Target, a ModE family transcriptional regulator from Faecalibacterium: MKIQEKSKGSVSVLMTQERPGSTARGPQHVMMKLQIYNTSPHFGKGIVSIMMLVRQGSSLRAACAQMGLSYSKAWRLLKSAEADLGIPLLDTQKGGTKRAGSTLTPQGEELLDRYLAFEKEAREAVFAAFEKHFKADDAFQK

Starting nanobody binder, numbered sequentially along the chain: QVQLVESGGGLVQPGRSLRLSCAASGYSLYDLLTAWYRQAPGKQRELVASILWTGSTNYADSVKGRFTISRDNGKNTVYLQMNSLKPEDTAVYYCNVDDRGYWGQGTQVTVSS

Predicted structure:
């Protein structure tokens, strides 16, 4: 399980046992935060979410509005991730039915698909490890 | 194992309401993009509504003003409140997490007099 090196040091993947009448004491959930990077960790949940919204048909400006980010901040984050990874993420074409940055580049599509597959696998592994170390006995389940 | 379980579907008359639920087990929805899709007989699966972890929502034009997506992080559950149901809303409704990541098995909604 890879843990983000530059975060606040928390490792959590929220996990719930949805049973009526069970106690809710002790560690019940785990949450994690992942970023991939070459030298500086920029590509993670924020940028991934922008990219998912754009792929669903949102303009970059609409995606930013939905996320509560200024357009200029989102653009800077995207450019930082592109520079760090050496991979173009959004298409900057003009004159179409969408504004510049409204579609993913082919490389951006591939990176997004790989990241989502990677994150899915990581969540499953973290869940298994959490169960093993915190749910296998009653030491902390009161 | 990670699972998404939809519930709340059924047979209802036009004009009535239903609330769909999607409960996740095995991982948190807290920081994930979640969505409802639907697929009517003979049609392609289409996005109905999506919600970001920030609470921001997006809706298909055909359901704006009638459907509301929401979520409860404490219950690790996403909801679709469907008001003013029409026969055209008849479909299997699917819960989705992280675009192409996790899918539920679907719950049938049938709107018929």
């Amino acid at each position: 399980m890879k843990i983000q090196e530059k975060s606040k040091g928390s490792v959590s993947v929220l996990m719930t046992q949805e049973r009526p009448g069970s106690t809710a004491r002790g560690p019940q959930h785990v949450m994690m935060k992942l970023q991939i990077y070459n030298t500086s960790p920029h590509f993670g949940k924020g940028i991934v979410s922008i990219m998912m919204l754009v792929r669903q048909g949102s303009s970059l400006r609409a995606a930013c509005a939905q996320m509560g980010l200024s357009y200029s901040k989102a653009w800077r984050l995207l450019k930082s991730a592109e520079a760090d990874l050496g991979i173009p993420l959004l298409d900057t074409q003009k004159g179409g039915t969408k504004r510049a940055g409204s579609t993913l580049t082919p490389q951006g599509e591939e990176l997004l698909d790989r990241y989502l597959a990677f994150e899915k696998e990581a969540r499953e592994a973290v869940f298994a490890a959490f169960e093993k170390h915190f749910k296998a006995d009653d030491a902390f389940q009161k | 194992q990670v699972q998404l379980v939809e519930s709340g579907g059924g047979l209802v008359q036009p004009g009535r309401s239903l609330r769909l639920s999607c409960a996740a087990s095995g991982y948190s929805l807290y920081d994930l993009l979640t969505a409802w899709y639907r697929q009517a007989p003979g049609k392609q699966r289409e996005l109905v509504a999506s919600i970001l972890w920030t609470g921001s929502t997006n809706y298909a034009d055909s359901v704006k003003g009638r459907f509301t997506i929401s979520r409860d992080n404490g219950k690790n559950t996403v909801y679709l409140q469907m008001n003013s149901l029409k026969p055209e809303d008849t479909a299997v409704y699917y819960c989705n997490v992280d675009d192409r990541g996790y899918w539920g098995q679907g719950t049938q909604v049938t709107v018929s007099s």

All structures and binding effects described here were computed, and none was measured.

## Variant 1: Gly101Thr

Gly101Thr in CDR3 left predicted binding about the same as for the starting design, which stayed the template, the design to beat. Glycine had made a backbone hydrogen bond to target Lys120. Threonine rested against that lysine instead and the binder shifted, apparently an even trade.

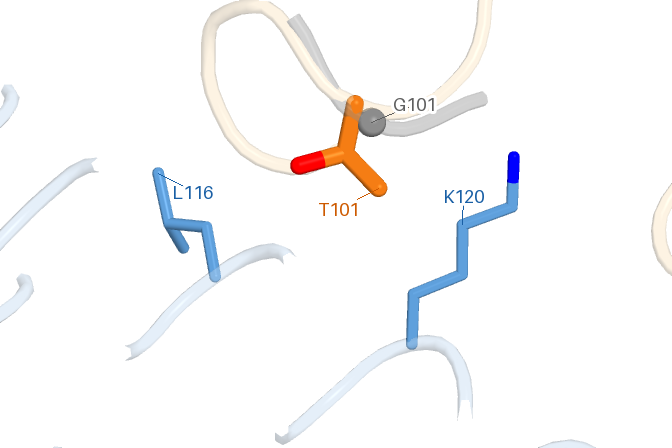
Gly101Thr near target Leu116 and Lys120, with old side chains in gray, new ones in orange and target residues in blue. Throughout, dashed lines are the polar contacts of just the one model drawn; the text goes by what most predictions agree on, which may be fewer bonds.

## Variant 2: Tyr27Asp

Tyr27Asp in CDR1 came out behind in the prediction and was dropped. The tyrosine had only grazed target Arg123. Aspartate could in principle pair with arginine, but the model found no reliable placement for the binder, leaving the cause unclear.

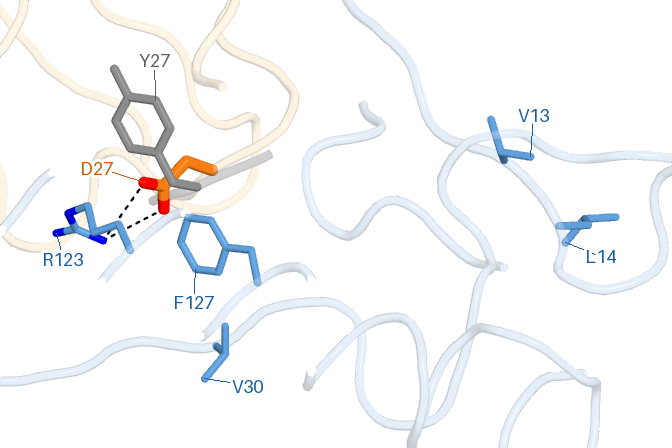
Tyr27Asp with target Val13, Leu14, Val30, Arg123 and Phe127.

## Variant 3: Gly26Asn, Tyr30Leu, Leu33Ser, Tyr102Arg

Combining Gly26Asn, Tyr30Leu and Leu33Ser in CDR1 with Tyr102Arg in CDR3 gave weaker predicted binding, so the template stood. Gly26 had brushed target Phe127, while Tyr30 and Leu33 had lain against target Met31 and Met52. Tyr102 had leaned on target Lys120 and hydrogen-bonded to its backbone. The new complex was uncertain. Less hydrophobic cover for the methionines, or a positive charge beside the lysine, may have hurt.

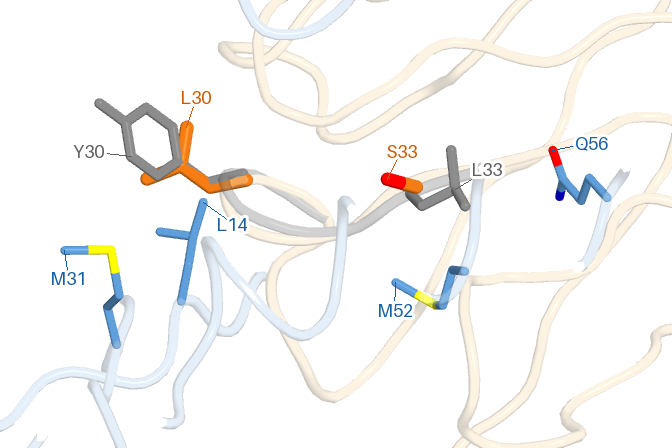
Tyr30Leu and Leu33Ser laid onto the earlier design's pose, with target Leu14, Met31, Met52 and Gln56.

## Variant 4: Ser50Lys

Ser50Lys in CDR2 was predicted to bind worse and was discarded. Serine had lightly touched target Gln56, and with lysine no dependable binding arrangement emerged. A long, charged side chain may have been hard to accommodate there.

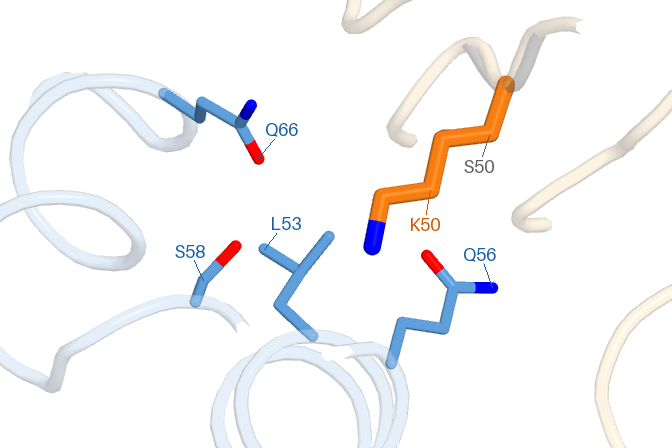
Ser50Lys laid onto the earlier design's pose, with target Leu53, Gln56, Ser58 and Gln66.

## Variant 5: Ser56Gly

Ser56Gly in CDR2 came out ahead in the prediction and became the template. Serine had lain against target Gln66 and hydrogen-bonded to its backbone. Glycine bonded to Gln66 through its own backbone, and binder Ser50 gained hydrogen bonds to the same residue. Binder Trp53 and Asp98 lost their packing with target Ser49 and Leu116, respectively. Glycine's flexibility may have let the loop settle more favorably around Gln66.

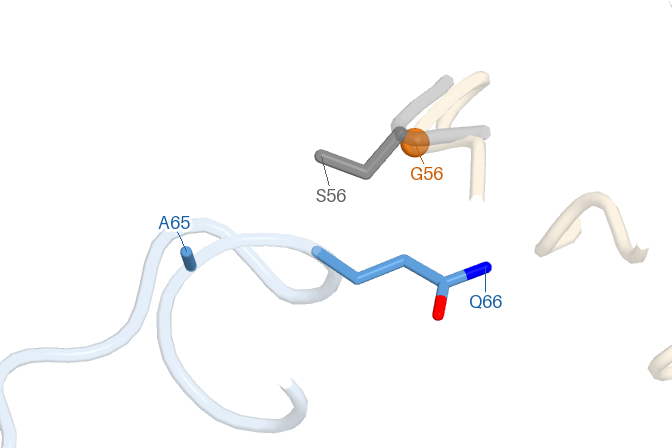
Ser56Gly beside target Ala65 and Gln66.

## Variant 6: Gly56Leu

With Gly56Leu, the binder was predicted to bind far more weakly, and glycine was kept. The template's backbone hydrogen bond to target Gln66 gave way to a complex that could not be modelled reliably. A branched, nonpolar side chain probably suited this polar contact poorly.

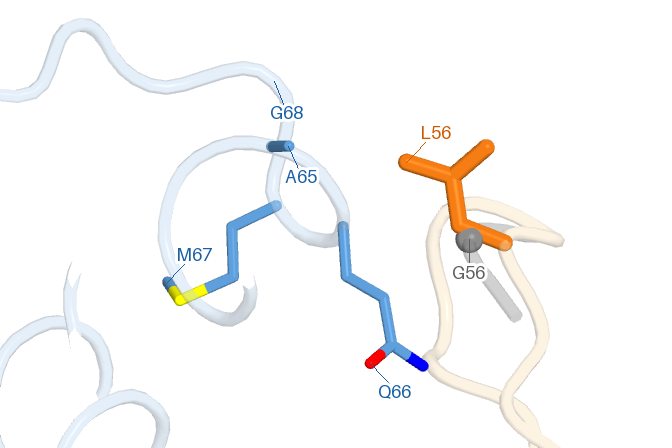
Gly56Leu with target Ala65, Gln66, Met67 and Gly68.

## Variant 7: Gly56Lys

Gly56Lys fell behind the template in the prediction and was set aside. Where glycine had bonded to target Gln66, lysine left the binder's placement in doubt. Its length or charge may have disturbed the loop's close approach.

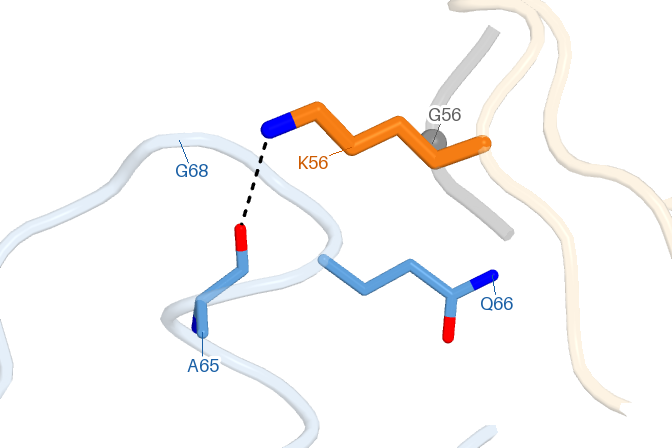
Gly56Lys with target Ala65, Gln66 and Gly68.

## Variant 8: Asp98Gln

Asp98Gln in CDR3 was predicted to bind far more tightly and was carried forward. Aspartate had placed a negative charge near target Glu119. Neutral glutamine hydrogen-bonded to that glutamate and reached target Met52, so turning repulsion into attraction probably explained much of the gain.

In CDR2, Trp53 gained a hydrogen bond to target Ser49, while Thr54 bonded to the backbone of target Gln66 and met target Met67. Binder Asp31 lost its backbone bond to target Lys45.

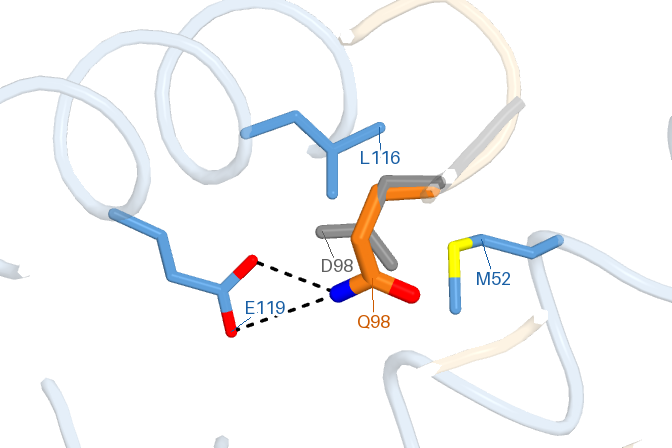
Asp98Gln among target Met52, Leu116 and Glu119.

## Variant 9: Tyr102Met

Tyr102Met in CDR3 was predicted to bind worse and was not kept. In this template, tyrosine lay against target Lys120 and hydrogen-bonded to target Glu124. Methionine, lacking both ring and hydroxyl, only skimmed the lysine. The recently gained hydrogen bonds of binder Trp53 and Thr54 also disappeared, so the cost may have extended beyond CDR3.

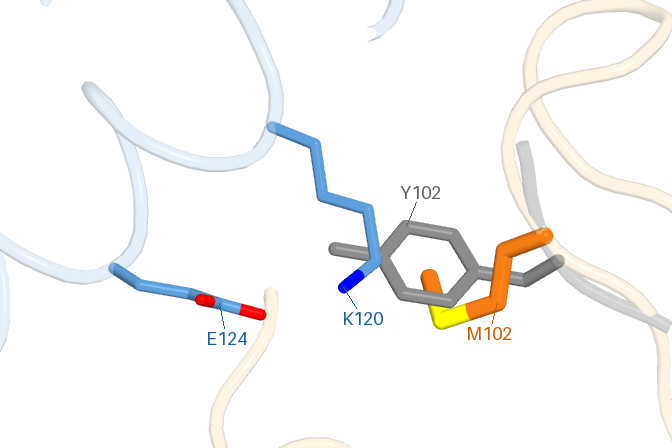
Tyr102Met near target Lys120 and Glu124.

## Variant 10: Ser28Pro, Leu29Ile, Thr54Asn, Gly101Thr

Ser28Pro and Leu29Ile in CDR1, Thr54Asn in CDR2 and Gly101Thr in CDR3 together came out ahead in the prediction, and all entered the template. Ser28 had made no lasting contact, whereas proline sat against target Phe127 and made a backbone hydrogen bond to target Arg123. Neither residue at position 29 engaged the target steadily. Asn54 bonded to the backbone of target Met67, replacing threonine's contacts with Gln66 and Met67. Thr101 again traded a backbone bond for packing against target Lys120.

Binder Gln98 also reached target Leu116, although Asp31 lost a salt bridge to target Lys45 and Tyr102 its bond to target Glu124. Proline may have stiffened CDR1 usefully, but no single mutation could be credited.

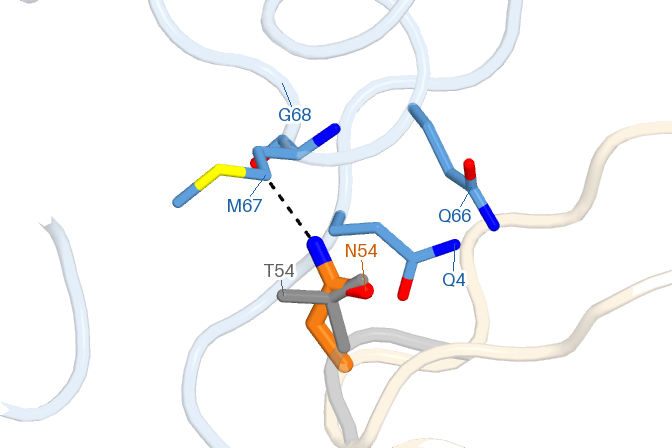
Thr54Asn with target Gln4, Gln66, Met67 and Gly68.

## Variant 11: Tyr27Val, Ser50Asp, Gly55Ser, Asn58Asp

Tyr27Val in CDR1, joined by Ser50Asp, Gly55Ser and Asn58Asp in CDR2, was predicted to bind far worse. None was retained. Tyr27 had by now covered target Glu124 and Phe127, and Ser50 had hydrogen-bonded to target Gln56 and Gln66. Gly55 had lacked a steady partner, and Asn58 had merely brushed target Ser58 and Gln66. No trustworthy complex emerged. Losing the ring or adding negative charge to CDR2 could each have contributed.

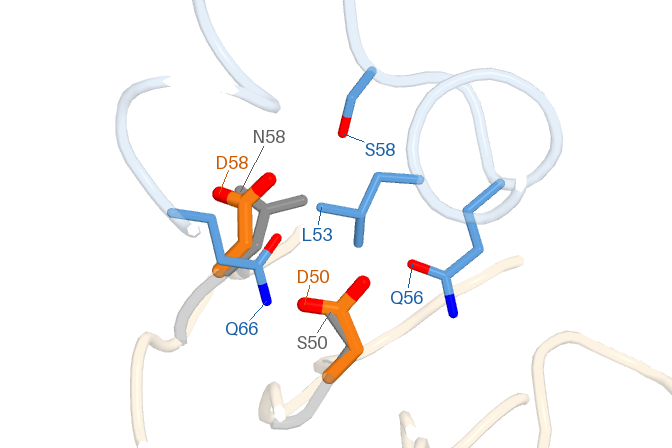
Ser50Asp and Asn58Asp laid onto the earlier design's pose, with target Leu53, Gln56, Ser58 and Gln66.

## Variant 12: Ser50Thr

The prediction put Ser50Thr behind the template, so serine stayed. Serine had bridged target Gln56 and Gln66, but threonine held only Gln66. Target Gln56 lost its contact with framework Leu47 and hydrogen-bonded to framework Tyr37 instead. Even an extra methyl group seemed enough to upset this site, consistent with the earlier lysine result.

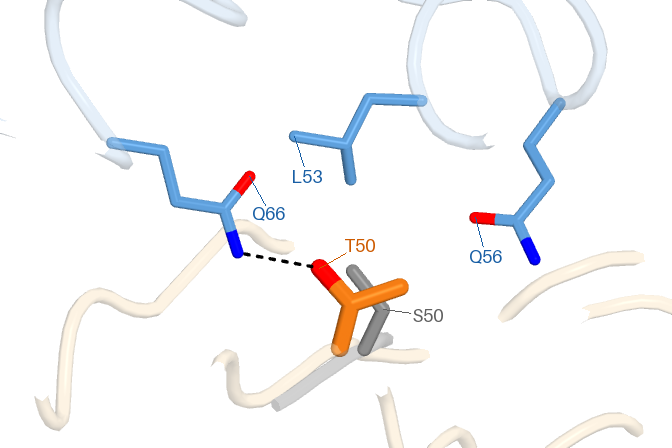
Ser50Thr with target Leu53, Gln56 and Gln66.

## Variant 13: Gly56Asn

Gly56Asn came out level in the prediction, leaving the template unchanged. Asparagine preserved glycine's backbone bond to target Gln66, lay against that residue and also bonded to its backbone. Perhaps offsetting this, binder Ser50 lost its bond to target Gln56, and Tyr30 its contact with target Met31. Unlike leucine or lysine, asparagine readily adopts backbone shapes typical of glycine, which may explain its tolerance.

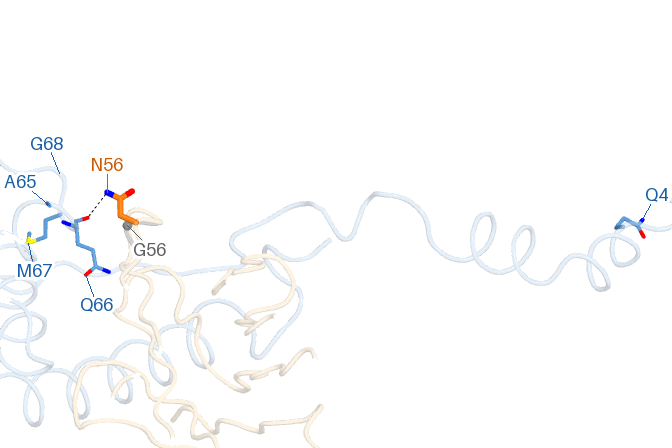
Gly56Asn with target Gln4, Ala65, Gln66, Met67 and Gly68.

## Variant 14: Gln98Phe

Gln98Phe was predicted to bind much more weakly and was dropped. Glutamine had fitted against target Met52 and Leu116 while hydrogen-bonding to Glu119. Phenylalanine only pressed against the glutamate, offering its charge no polar partner. CDR1 also lost contacts with target Arg123 and Glu124, though binder Asp31 regained its salt bridge to target Lys45. Taken with aspartate, this suggested that the position needed a neutral hydrogen-bond donor.

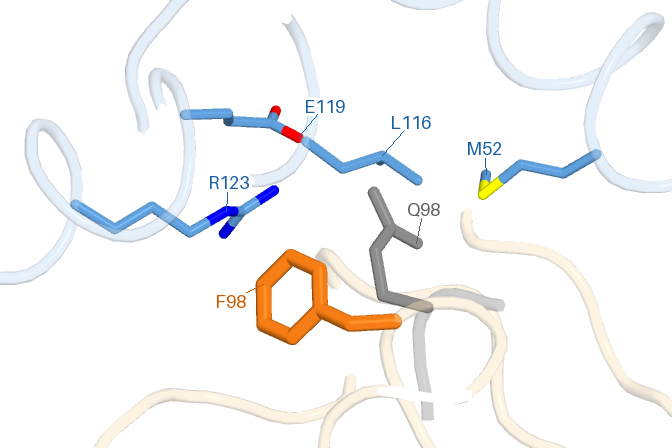
Gln98Phe among target Met52, Leu116, Glu119 and Arg123.

## Variant 15: Leu33Ile

Predicted binding was weaker with Leu33Ile in CDR1, and leucine remained. Isoleucine kept leucine's contacts with target Met52 and Leu53 and added Ser49, while binder Trp53 lost its hydrogen bond to that serine. Branching nearer the backbone may have disturbed the fit, but other contacts were gained, so the changes did not clearly explain the loss.

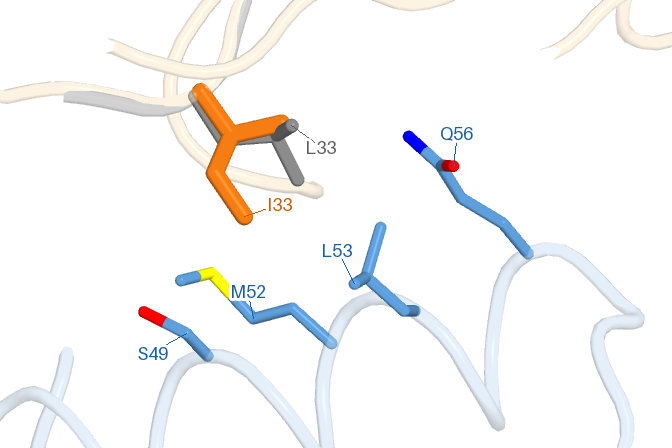
Leu33Ile with target Ser49, Met52, Leu53 and Gln56.

## Variant 16: Tyr27Arg

Tyr27Arg was predicted to bind about as well as the template and was not adopted. Tyrosine had lain across target Glu124 and Phe127. Arginine kept the Phe127 contact and formed salt bridges with target Glu124 and Glu131. Such pairs often gain little when they must compete with water. Reaching Phe127 may have mattered more, which would fit the earlier result with short aspartate.

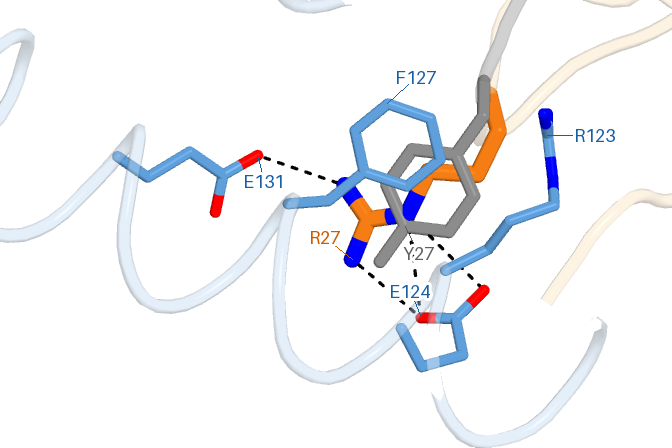
Tyr27Arg with target Arg123, Glu124, Phe127 and Glu131.

## Variant 17: Tyr30Leu, Asp31Arg, Leu32Ala, Gln98Pro

Tyr30Leu, Asp31Arg and Leu32Ala in CDR1, together with Gln98Pro in CDR3, came out far behind in the prediction and were discarded. Leu30 lost tyrosine's contact with target Met31. Arg31 gave up aspartate's salt bridge to target Arg123 and only grazed target Met31 and Lys45. Ala32 no longer reached Arg123, and Pro98 lost glutamine's contacts with target Met52, Leu116 and Glu119. The binder shifted, and Tyr27 and Pro28 lost contacts too. Charge reversal and lost packing probably both hurt, but their shares could not be separated.

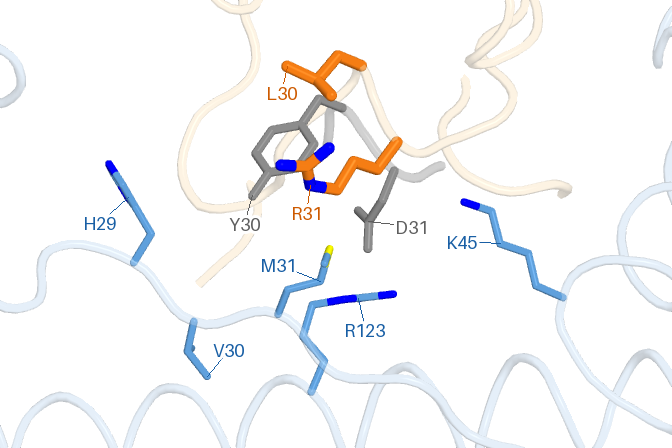
Asp31Arg and Tyr30Leu with target His29, Val30, Met31, Lys45 and Arg123.

## What the predictions favored

Variant 10 was the best overall, with a confidently modelled interface and far better predicted binding than the start. It carried Ser28Pro, Leu29Ile, Thr54Asn, Ser56Gly, Asp98Gln and Gly101Thr.

Final binder: QVQLVESGGGLVQPGRSLRLSCAASGYPIYDLLTAWYRQAPGKQRELVASILWNGGTNYADSVKGRFTISRDNGKNTVYLQMNSLKPEDTAVYYCNVQDRTYWGQGTQVTVSS

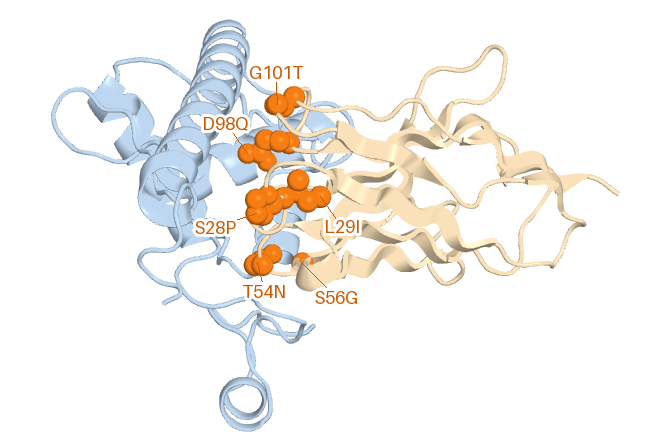
The whole final complex, with the target in pale blue, the binder in pale orange and side chains that differ from the start as orange spheres.

In CDR3, the predictions most clearly favored neutral, polar Gln98, which bonded to target Glu119 while fitting against Met52 and Leu116. Tyrosine was preferred over methionine at position 102, beside target Lys120. Binder Asp99 paired with target Arg55, and Arg100 with target Glu109 and Asp113, though neither position was varied.

In CDR2, they favored small side chains and hydrogen bonding: Ser50 between target Gln56 and Gln66, and glycine or asparagine at position 56. Binder Asn54 bonded to the backbone of target Met67, and Trp53 engaged target Lys45 and Ser49.

In CDR1, they favored leucine at position 33 against target Met52 and Leu53, and tyrosine or arginine at position 27 against target Phe127. Binder Tyr30 covered target Met31, and Pro28, Asp31 and Leu32 held target Arg123, although these were changed only in groups.

For this target, the predictions argued against aspartate or phenylalanine at binder position 98, leucine or lysine at 56, enlarging Ser50, aspartate at 27 and isoleucine at 33.